The target is a DUF4907 domain-containing protein from Fusobacterium, or possibly one domain of it. The site is a stretch of strands and adjoining loops, faced by a helical minibinder of 73 residues.

Target sequence: MKKILGILTLGAILLGCNNQKVKEYQGVYTYGHEVRIFQDTKSNQGYWLYSDDDTLESLNRKLREEIETKGAVYPEVKLIIKGIDEGKATNGLAEPNDRKMKVIEYRIIDK

Starting binder: MSREERLAEARRILEEAQRRFGIAEEVIGKPRSKSGAWMALPRLHKFGAEHGLQDDPDFQEIVRRLRELLRAQ

Modelled complex:
Amino acid sequence: MKKILGILTLGAILLGCNNQKVKEYQGVYTYGHEVRIFQDTKSNQGYWLYSDDDTLESLNRKLREEIETKGAVYPEVKLIIKGIDEGKATNGLAEPNDRKMKVIEYRIIDK
Amino acid sequence: MSREERLAEARRILEEAQRRFGIAEEVIGKPRSKSGAWMALPRLHKFGAEHGLQDDPDFQEIVRRLRELLRAQ
């Protein structure tokens, strides 16, 4: 009784909660006009990246500087990310992309 | 326009770009998803910059068509 009821309840909650777990991802981040897309190397899944704090903005400022001072065209950087896959993008510039990801931490692995 | 129809139109635009400008499929990809279609845009911009096509009106039109399609919901 309790296990069966718990499984059904967890099933409903998991549909809402499955995208909240911090995981590690490796891939390529492309930055530029209307583009903040991270493409996972293993899955080829694309994500619009954002962060709640200045974490991602610090990276975006560095890449914007490459655009402005070196004439970079959509600079790319390889990252390892600890982030949360938040599912389908539903608002703003992220909406045209399939999924969005909240960045908790990142590490540049190749320049 | 449905999601599938937008992806098919994006592929047609990219095939046109490949034909008209000699772009290898591996450069811009063959999108199967919305994020894959969006990645074609930076790749077109990089190709255009590399090959001096940034001011070519036919190239600009292809980029414009793809961008407007990708912005549509």

All structures and outcomes here come from computation, not experiment. Each candidate is made from, and compared with, the best design so far.

Problem: Binder His45, in the second helix, rests against target Tyr74. Before H45E goes on the order sheet, is it predicted to hurt binding?

Solution: Yes, predicted binding suffers, and the starting design stays. The candidate has no reliable placement on the target, so the cause is uncertain.

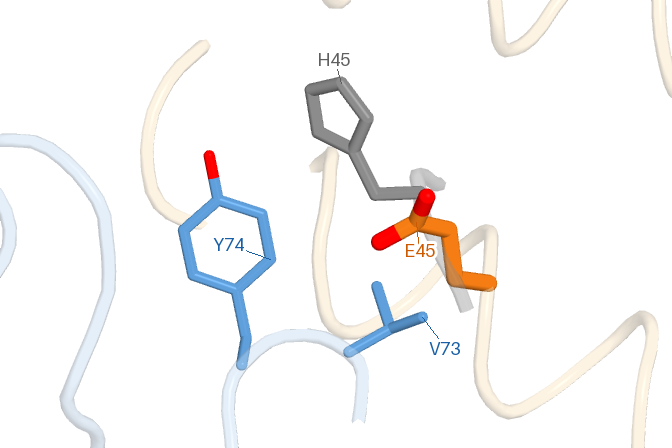
H45E beside target Val73 and Tyr74, with the old side chain gray, the new one orange and target residues blue. Throughout, dashed lines are the polar contacts of just the one model drawn; some don't hold up in repeat predictions, and the text doesn't count them.

Problem: In the same helix, binder Lys34 touches target Pro96, and binder Ser35 hydrogen-bonds to target Asp98. Any predicted binding penalty from K34H+S35M?

Solution: None; it's a bonus, and both edits are kept. The pose shifts. His34 only grazes target Asp98, while Met35 keeps the backbone hydrogen bond to it and settles against target Ile37, Gly46, Tyr47 and Trp48. Binder Trp38 gains target Trp48, and binder Arg71 loses its salt bridge to target Glu34. Covering greasy surface plausibly helps, though this candidate cannot separate the edits.

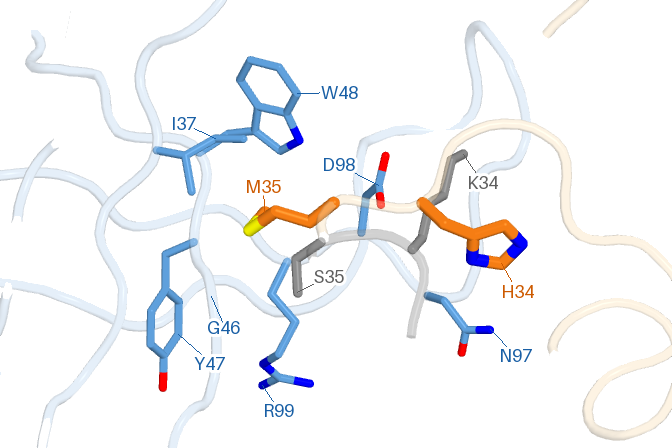
K34H+S35M with target Ile37, Gly46, Tyr47, Trp48 and Asp98.

Problem: Binder Pro42 sits mid-helix against target Thr30, Val35 and Tyr74. Can P42V be regarded as beneficial for predicted engagement?

Solution: Yes, it is beneficial, and it is carried forward. Val42 touches the same residues, and binder Ala49 now reaches target Val73, although binder Leu41 and Lys46 lose packing against target Tyr74. Valine probably helps by staying nonpolar while restoring the backbone NH that proline denies a helix.

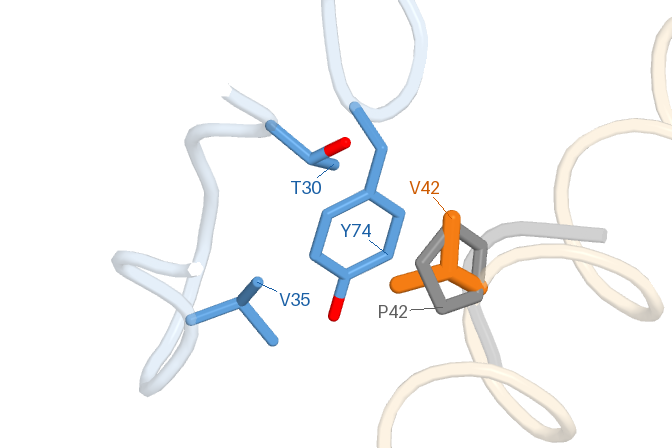
P42V with target Thr30, Val35 and Tyr74.

Problem: Binder His45 still leans on target Tyr74. Quick check on H45E in this background: predicted gain, loss, or wash?

Solution: A wash, so histidine stays. Glu45 also lies against the tyrosine, suggesting that this contact needs no ring. The same edit hurt the starting design, so its effect depends on the surrounding sequence.

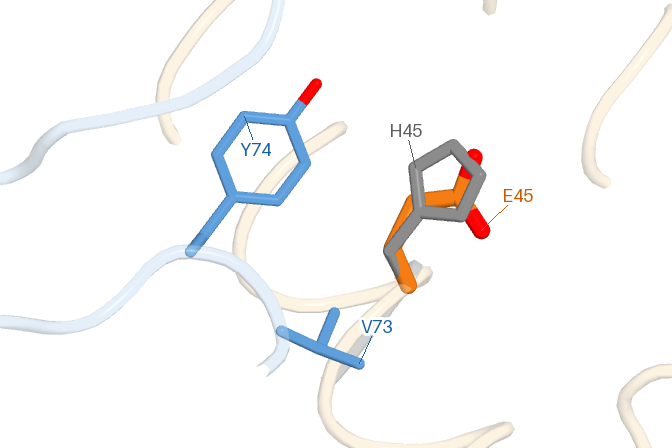
H45E with target Val73 and Tyr74.

Problem: Binder Val42 touches target Thr30, Val35 and Tyr74. Is V42A expected to hurt binding?

Solution: Yes, predicted binding suffers. Ala42 reaches only the tyrosine, and binder Lys46 loses its hydrogen bonds to the backbone of target Val73 and Tyr74. Alanine suits helices but seems too small to fill this space.

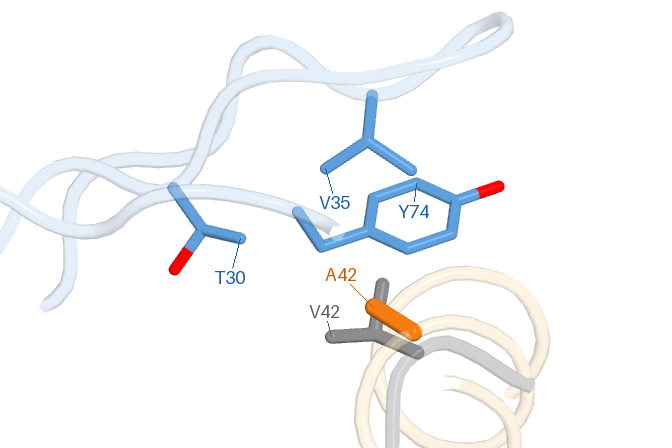
V42A with target Thr30, Val35 and Tyr74.

Problem: Binder Met35 covers target Ile37, Gly46, Tyr47 and Trp48. Any modelled binding penalty from M35K?

Solution: Yes, a large one, and no dependable pose emerges. Lysine has a similar reach, but its charged tip is probably costly to bury on this largely nonpolar patch.

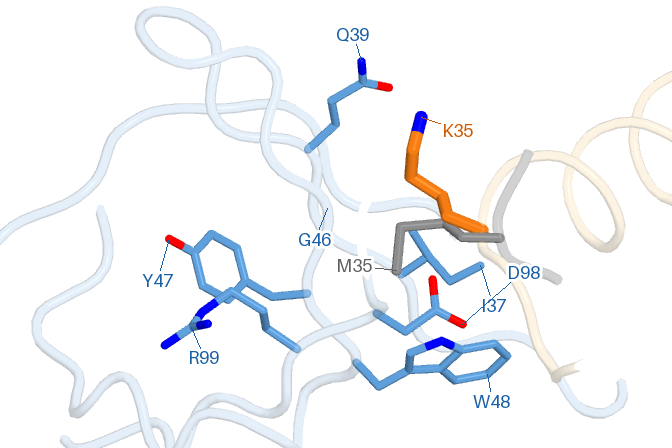
M35K with target Ile37, Gly46, Tyr47 and Trp48.

Problem: Binder Arg71, in the third helix, currently makes no lasting target contact. Can R71S be regarded as beneficial for predicted engagement?

Solution: No, it is inconsequential, and arginine stays. Ser71 makes no steady contact either, so there seems little to lose in this pose.

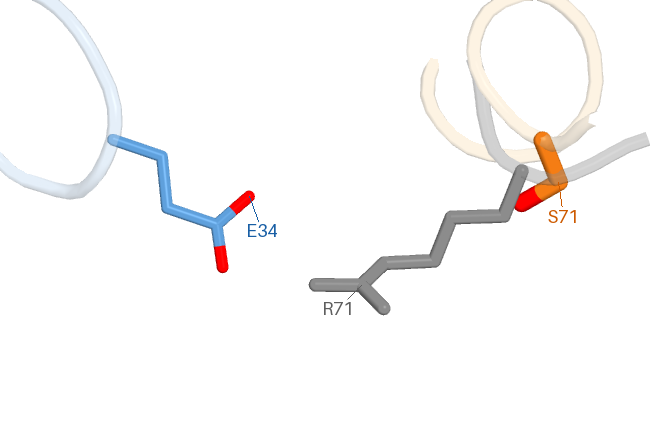
R71S near target Glu34.

Problem: Binder Met35 lies on the patch around target Trp48, and binder Val42 meets target Thr30, Val35 and Tyr74. Is M35N+V42I a predicted gain, loss, or wash?

Solution: A large loss, with no trustworthy pose. Short, polar asparagine may suit the patch poorly, or isoleucine may crowd its neighbours; neither edit can be blamed separately.

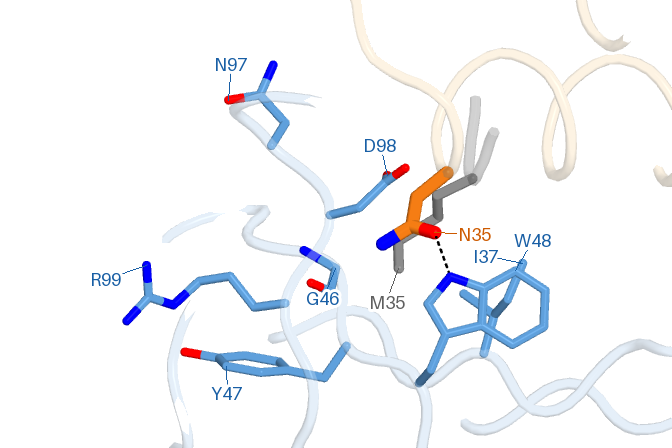
M35N with target Ile37, Gly46, Tyr47 and Trp48.

Problem: Binder Met39, in the second helix, lies across target Thr30 and Ile37. Before ordering M39F, should we expect it to hurt binding?

Solution: Yes, predicted binding suffers badly. Phe39 keeps the isoleucine contact but loses the threonine. A rigid ring probably cannot follow this surface as flexible methionine does, so being hydrophobic is not enough.

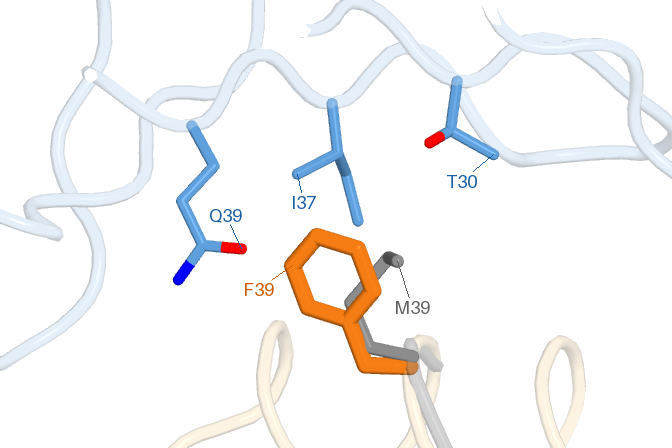
M39F with target Thr30, Ile37 and Gln39.

Problem: Binder Arg43 is in the second helix but has no regular partner on the target. Any predicted binding penalty from R43K?

Solution: None, and no bonus either, so the edit is not kept. Lys43 also stays clear of the target and preserves the positive charge, which likely explains the indifference.

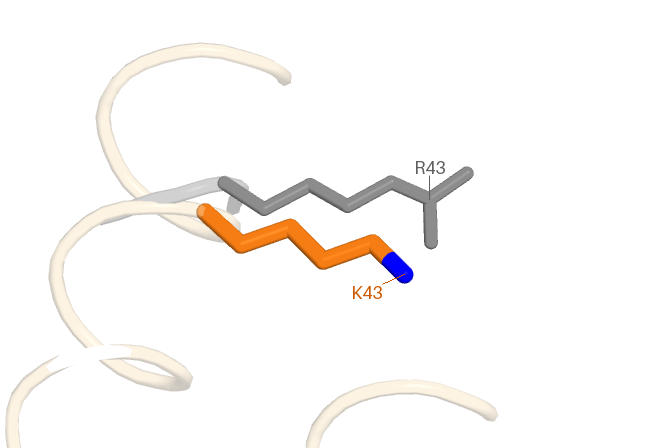
R43K, with no target residue close enough to draw.

Problem: Binder Met35 contacts target Ile37, Gly46, Tyr47 and Trp48, and hydrogen-bonds through the backbone to target Asp98. Can M35R be regarded as beneficial for modelled engagement?

Solution: No, it is strongly detrimental. Arg35 retains target Ile37 and Gly46 and finds a hydrogen bond to target Gln39, but gives up the aromatic residues and the aspartate. The new polar bond apparently cannot repay those losses.

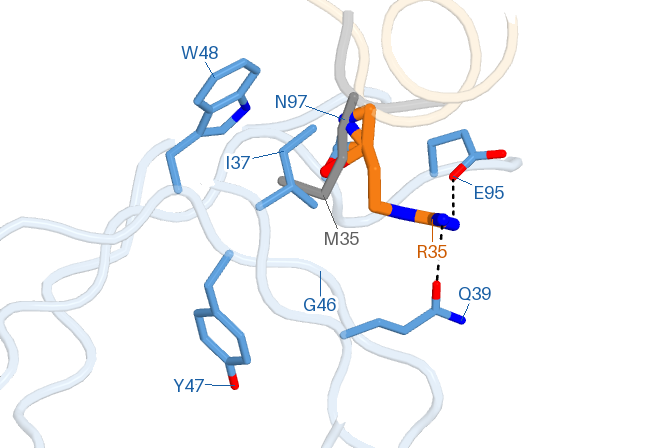
M35R with target Ile37, Gln39, Gly46, Tyr47 and Trp48.

Problem: Binder His34 just brushes target Asp98. Quick check on H34N: predicted gain, loss, or wash?

Solution: A wash, and histidine stays. Asn34 makes a backbone hydrogen bond with the aspartate, to no evident benefit. The histidine side chain seems to contribute little in this design.

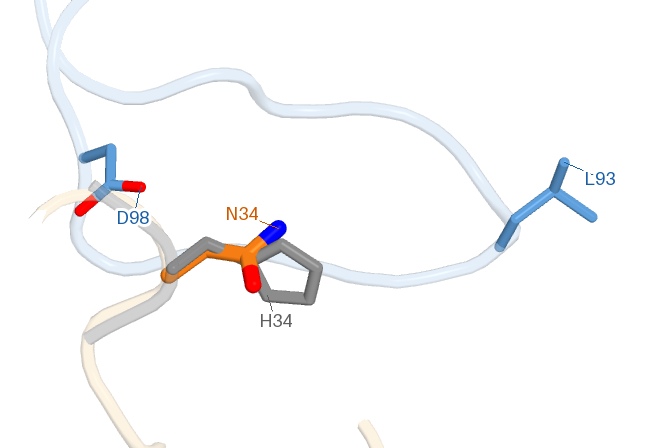
H34N with target Leu93 and Asp98.

Problem: Binder Ala49, further along the second helix, touches target Val73. Is A49E predicted to hurt binding?

Solution: Yes, binding is expected to suffer. Glu49 still touches the valine, so the contacts offer no clear explanation. A carboxylate may be unwelcome beside that nonpolar side chain.

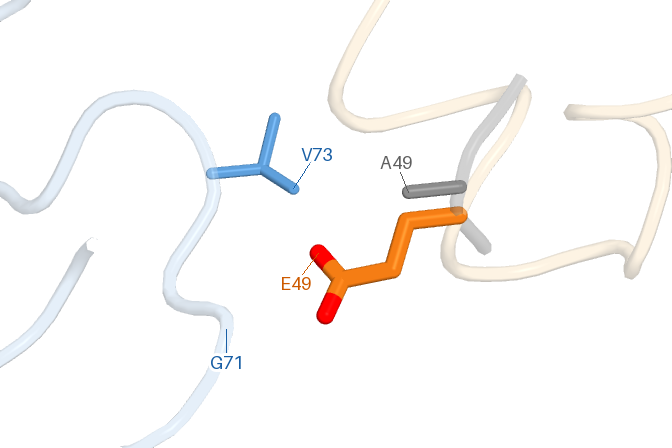
A49E with target Gly71 and Val73.

Problem: Binder Lys46 lies against target Val73 and hydrogen-bonds to the backbone of target Val73 and Tyr74. Any computed binding penalty from K46T?

Solution: Yes, a large one. Thr46 makes only glancing contact with the tyrosine, and binder Ala49 loses the valine. Threonine is probably too short to donate hydrogen bonds to this loop.

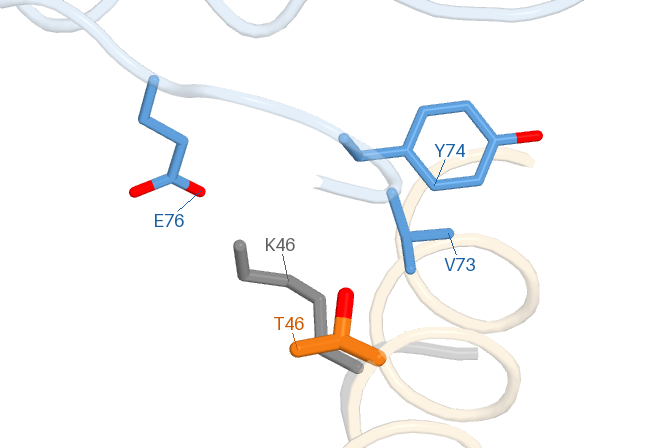
K46T with target Val73, Tyr74 and Glu76.

Problem: Binder Met35 spans the patch from target Ile37 to Trp48. Can M35A be regarded as beneficial for predicted engagement?

Solution: No, it is detrimental, though less so than lysine or arginine. Ala35 keeps target Ile37 and the backbone bond to Asp98 but cannot reach Gly46, Tyr47 or Trp48. This suggests that methionine's bulk matters, and that leaving the patch bare costs less than putting a positive charge there.

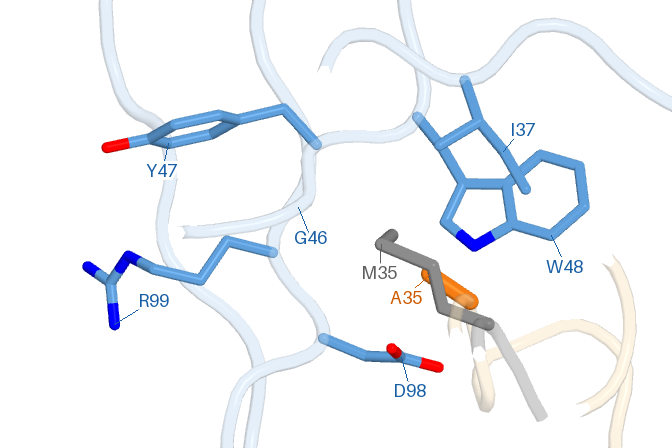
M35A with target Ile37, Gly46, Tyr47, Trp48 and Asp98.

Problem: Binder Val42 nestles among target Thr30, Val35 and Tyr74. For V42R, is the prediction a gain, loss, or wash?

Solution: A large loss, and the candidate finds no convincing pose. Arginine is likely too long and too charged for a space that suits valine.

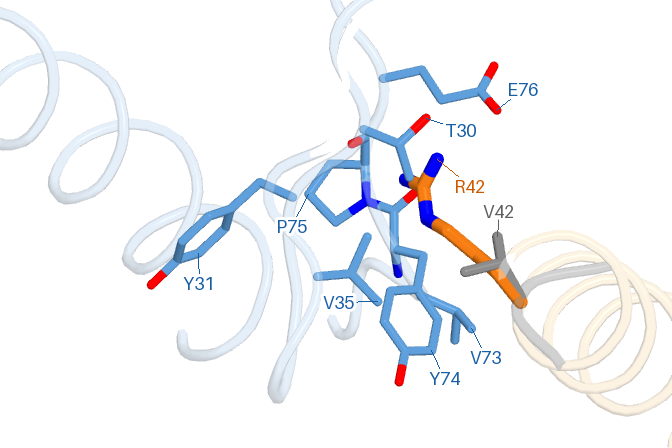
V42R laid onto the earlier design's pose, with target Thr30, Val35 and Tyr74.

Problem: Binder Met35 covers the patch around target Trp48, while binder Lys46 bonds to the backbone of target Val73 and Tyr74. Before M35I+K46N goes on the order sheet, is it expected to hurt binding?

Solution: No, it is predicted to be essentially neutral, and neither edit is kept. Ile35 covers the same patch and also touches target Asp98. Asn46 retains the hydrogen bond to the Tyr74 backbone, and binder His45 replaces Ala49 against target Val73. Each substitute seems to preserve the essential chemistry, although a gain from one could mask a loss from the other.

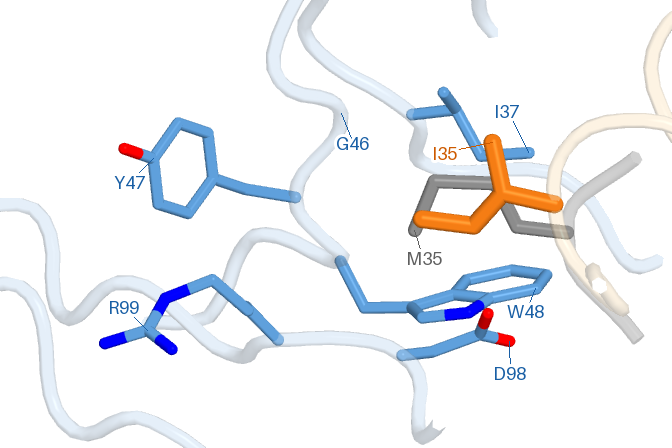
M35I with target Ile37, Gly46, Tyr47, Trp48 and Asp98.

Problem: Binder Arg3, in the first helix, has no steady contact with the target. Any predicted binding penalty from R3V?

Solution: None; it's a large bonus, and the edit is carried forward. Val3 itself only skims target Glu95. However, binder Arg6 now forms a salt bridge with that glutamate, and binder His34 rests against it while hydrogen-bonding to the backbone of target Leu93. Binder Ala49 loses target Val73. The benefit looks indirect: a smaller side chain may let the binder settle closer to this loop.

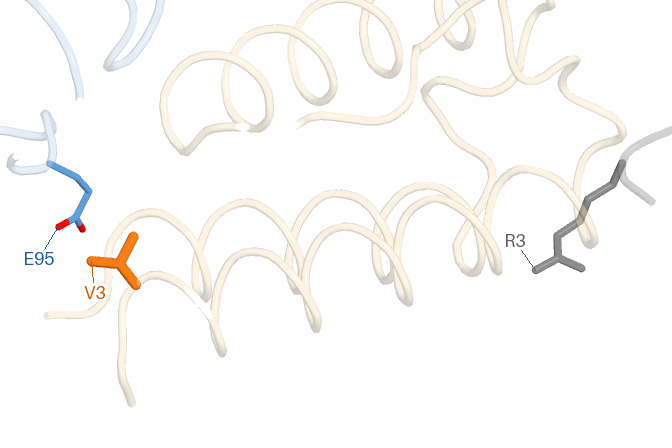
R3V with target Glu95, the old binder laid onto the new pose.

Problem: Binder Lys46 hydrogen-bonds to the backbone of target Val73 and Tyr74 and lies against the tyrosine. Can K46D be regarded as beneficial for predicted engagement?

Solution: No, it is strongly detrimental. Asp46 scarcely reaches either residue, and binder Arg67 loses its salt bridge to target Glu34. Unlike lysine or asparagine, a charged aspartate cannot donate a hydrogen bond to backbone carbonyls, and nearby target Glu76 may repel it.

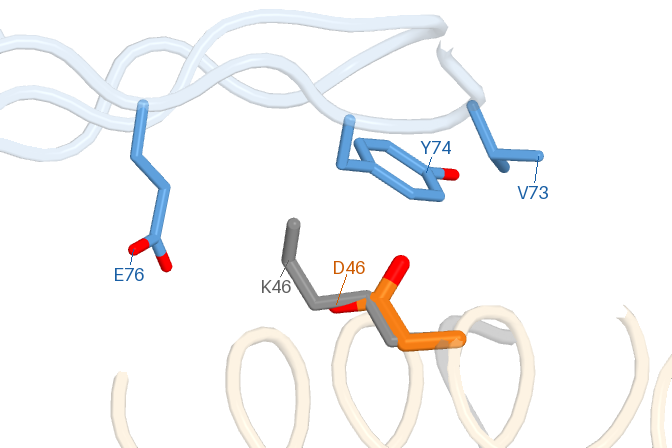
K46D with target Val73, Tyr74 and Glu76.

The best design overall carries R3V+K34H+S35M+P42V. It is predicted to bind far better than the start, with a confidently modelled interface.

Final binder: MSVEERLAEARRILEEAQRRFGIAEEVIGKPRSHMGAWMALVRLHKFGAEHGLQDDPDFQEIVRRLRELLRAQ

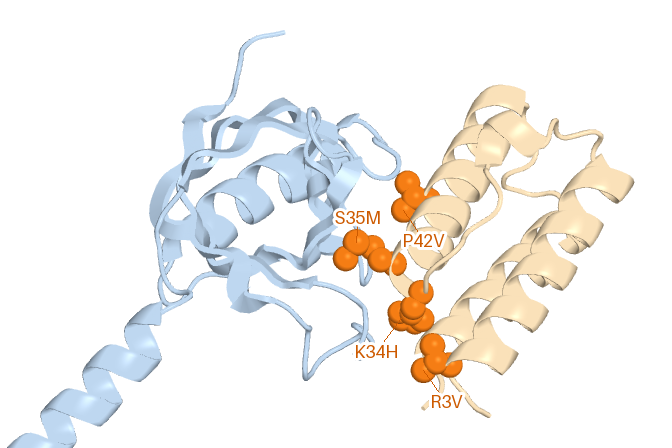
The final complex, with the target pale blue, the binder pale orange and the side chains that differ from the start as orange spheres.

The predictions favor a nonpolar face on the binder's second helix. Position 35 wants a sizeable hydrophobic side chain over target Ile37, Gly46, Tyr47 and Trp48: methionine, or perhaps isoleucine. Position 39 prefers flexible methionine to phenylalanine, and position 42 wants compact valine among target Thr30, Val35 and Tyr74. Binder Trp38, never edited, adds contact with target Glu34, Val35, Trp48 and Leu93.

Polar contacts frame that face. Binder position 46 favors a donor that reaches the backbone of target Tyr74: lysine, or possibly asparagine. Valine at binder position 3 accompanies contacts from binder Arg6 and His34 to the target loop holding Leu93 and Glu95. Binder Arg67 and Arg71 pair with target Glu34 in the final model, although Arg71 was dispensable earlier.

On the binder, the predictions argue against positive charge or alanine at 35 and 42, proline at 42, phenylalanine at 39, threonine or aspartate at 46, and glutamate at 49. Glutamate at 45 is at best neutral.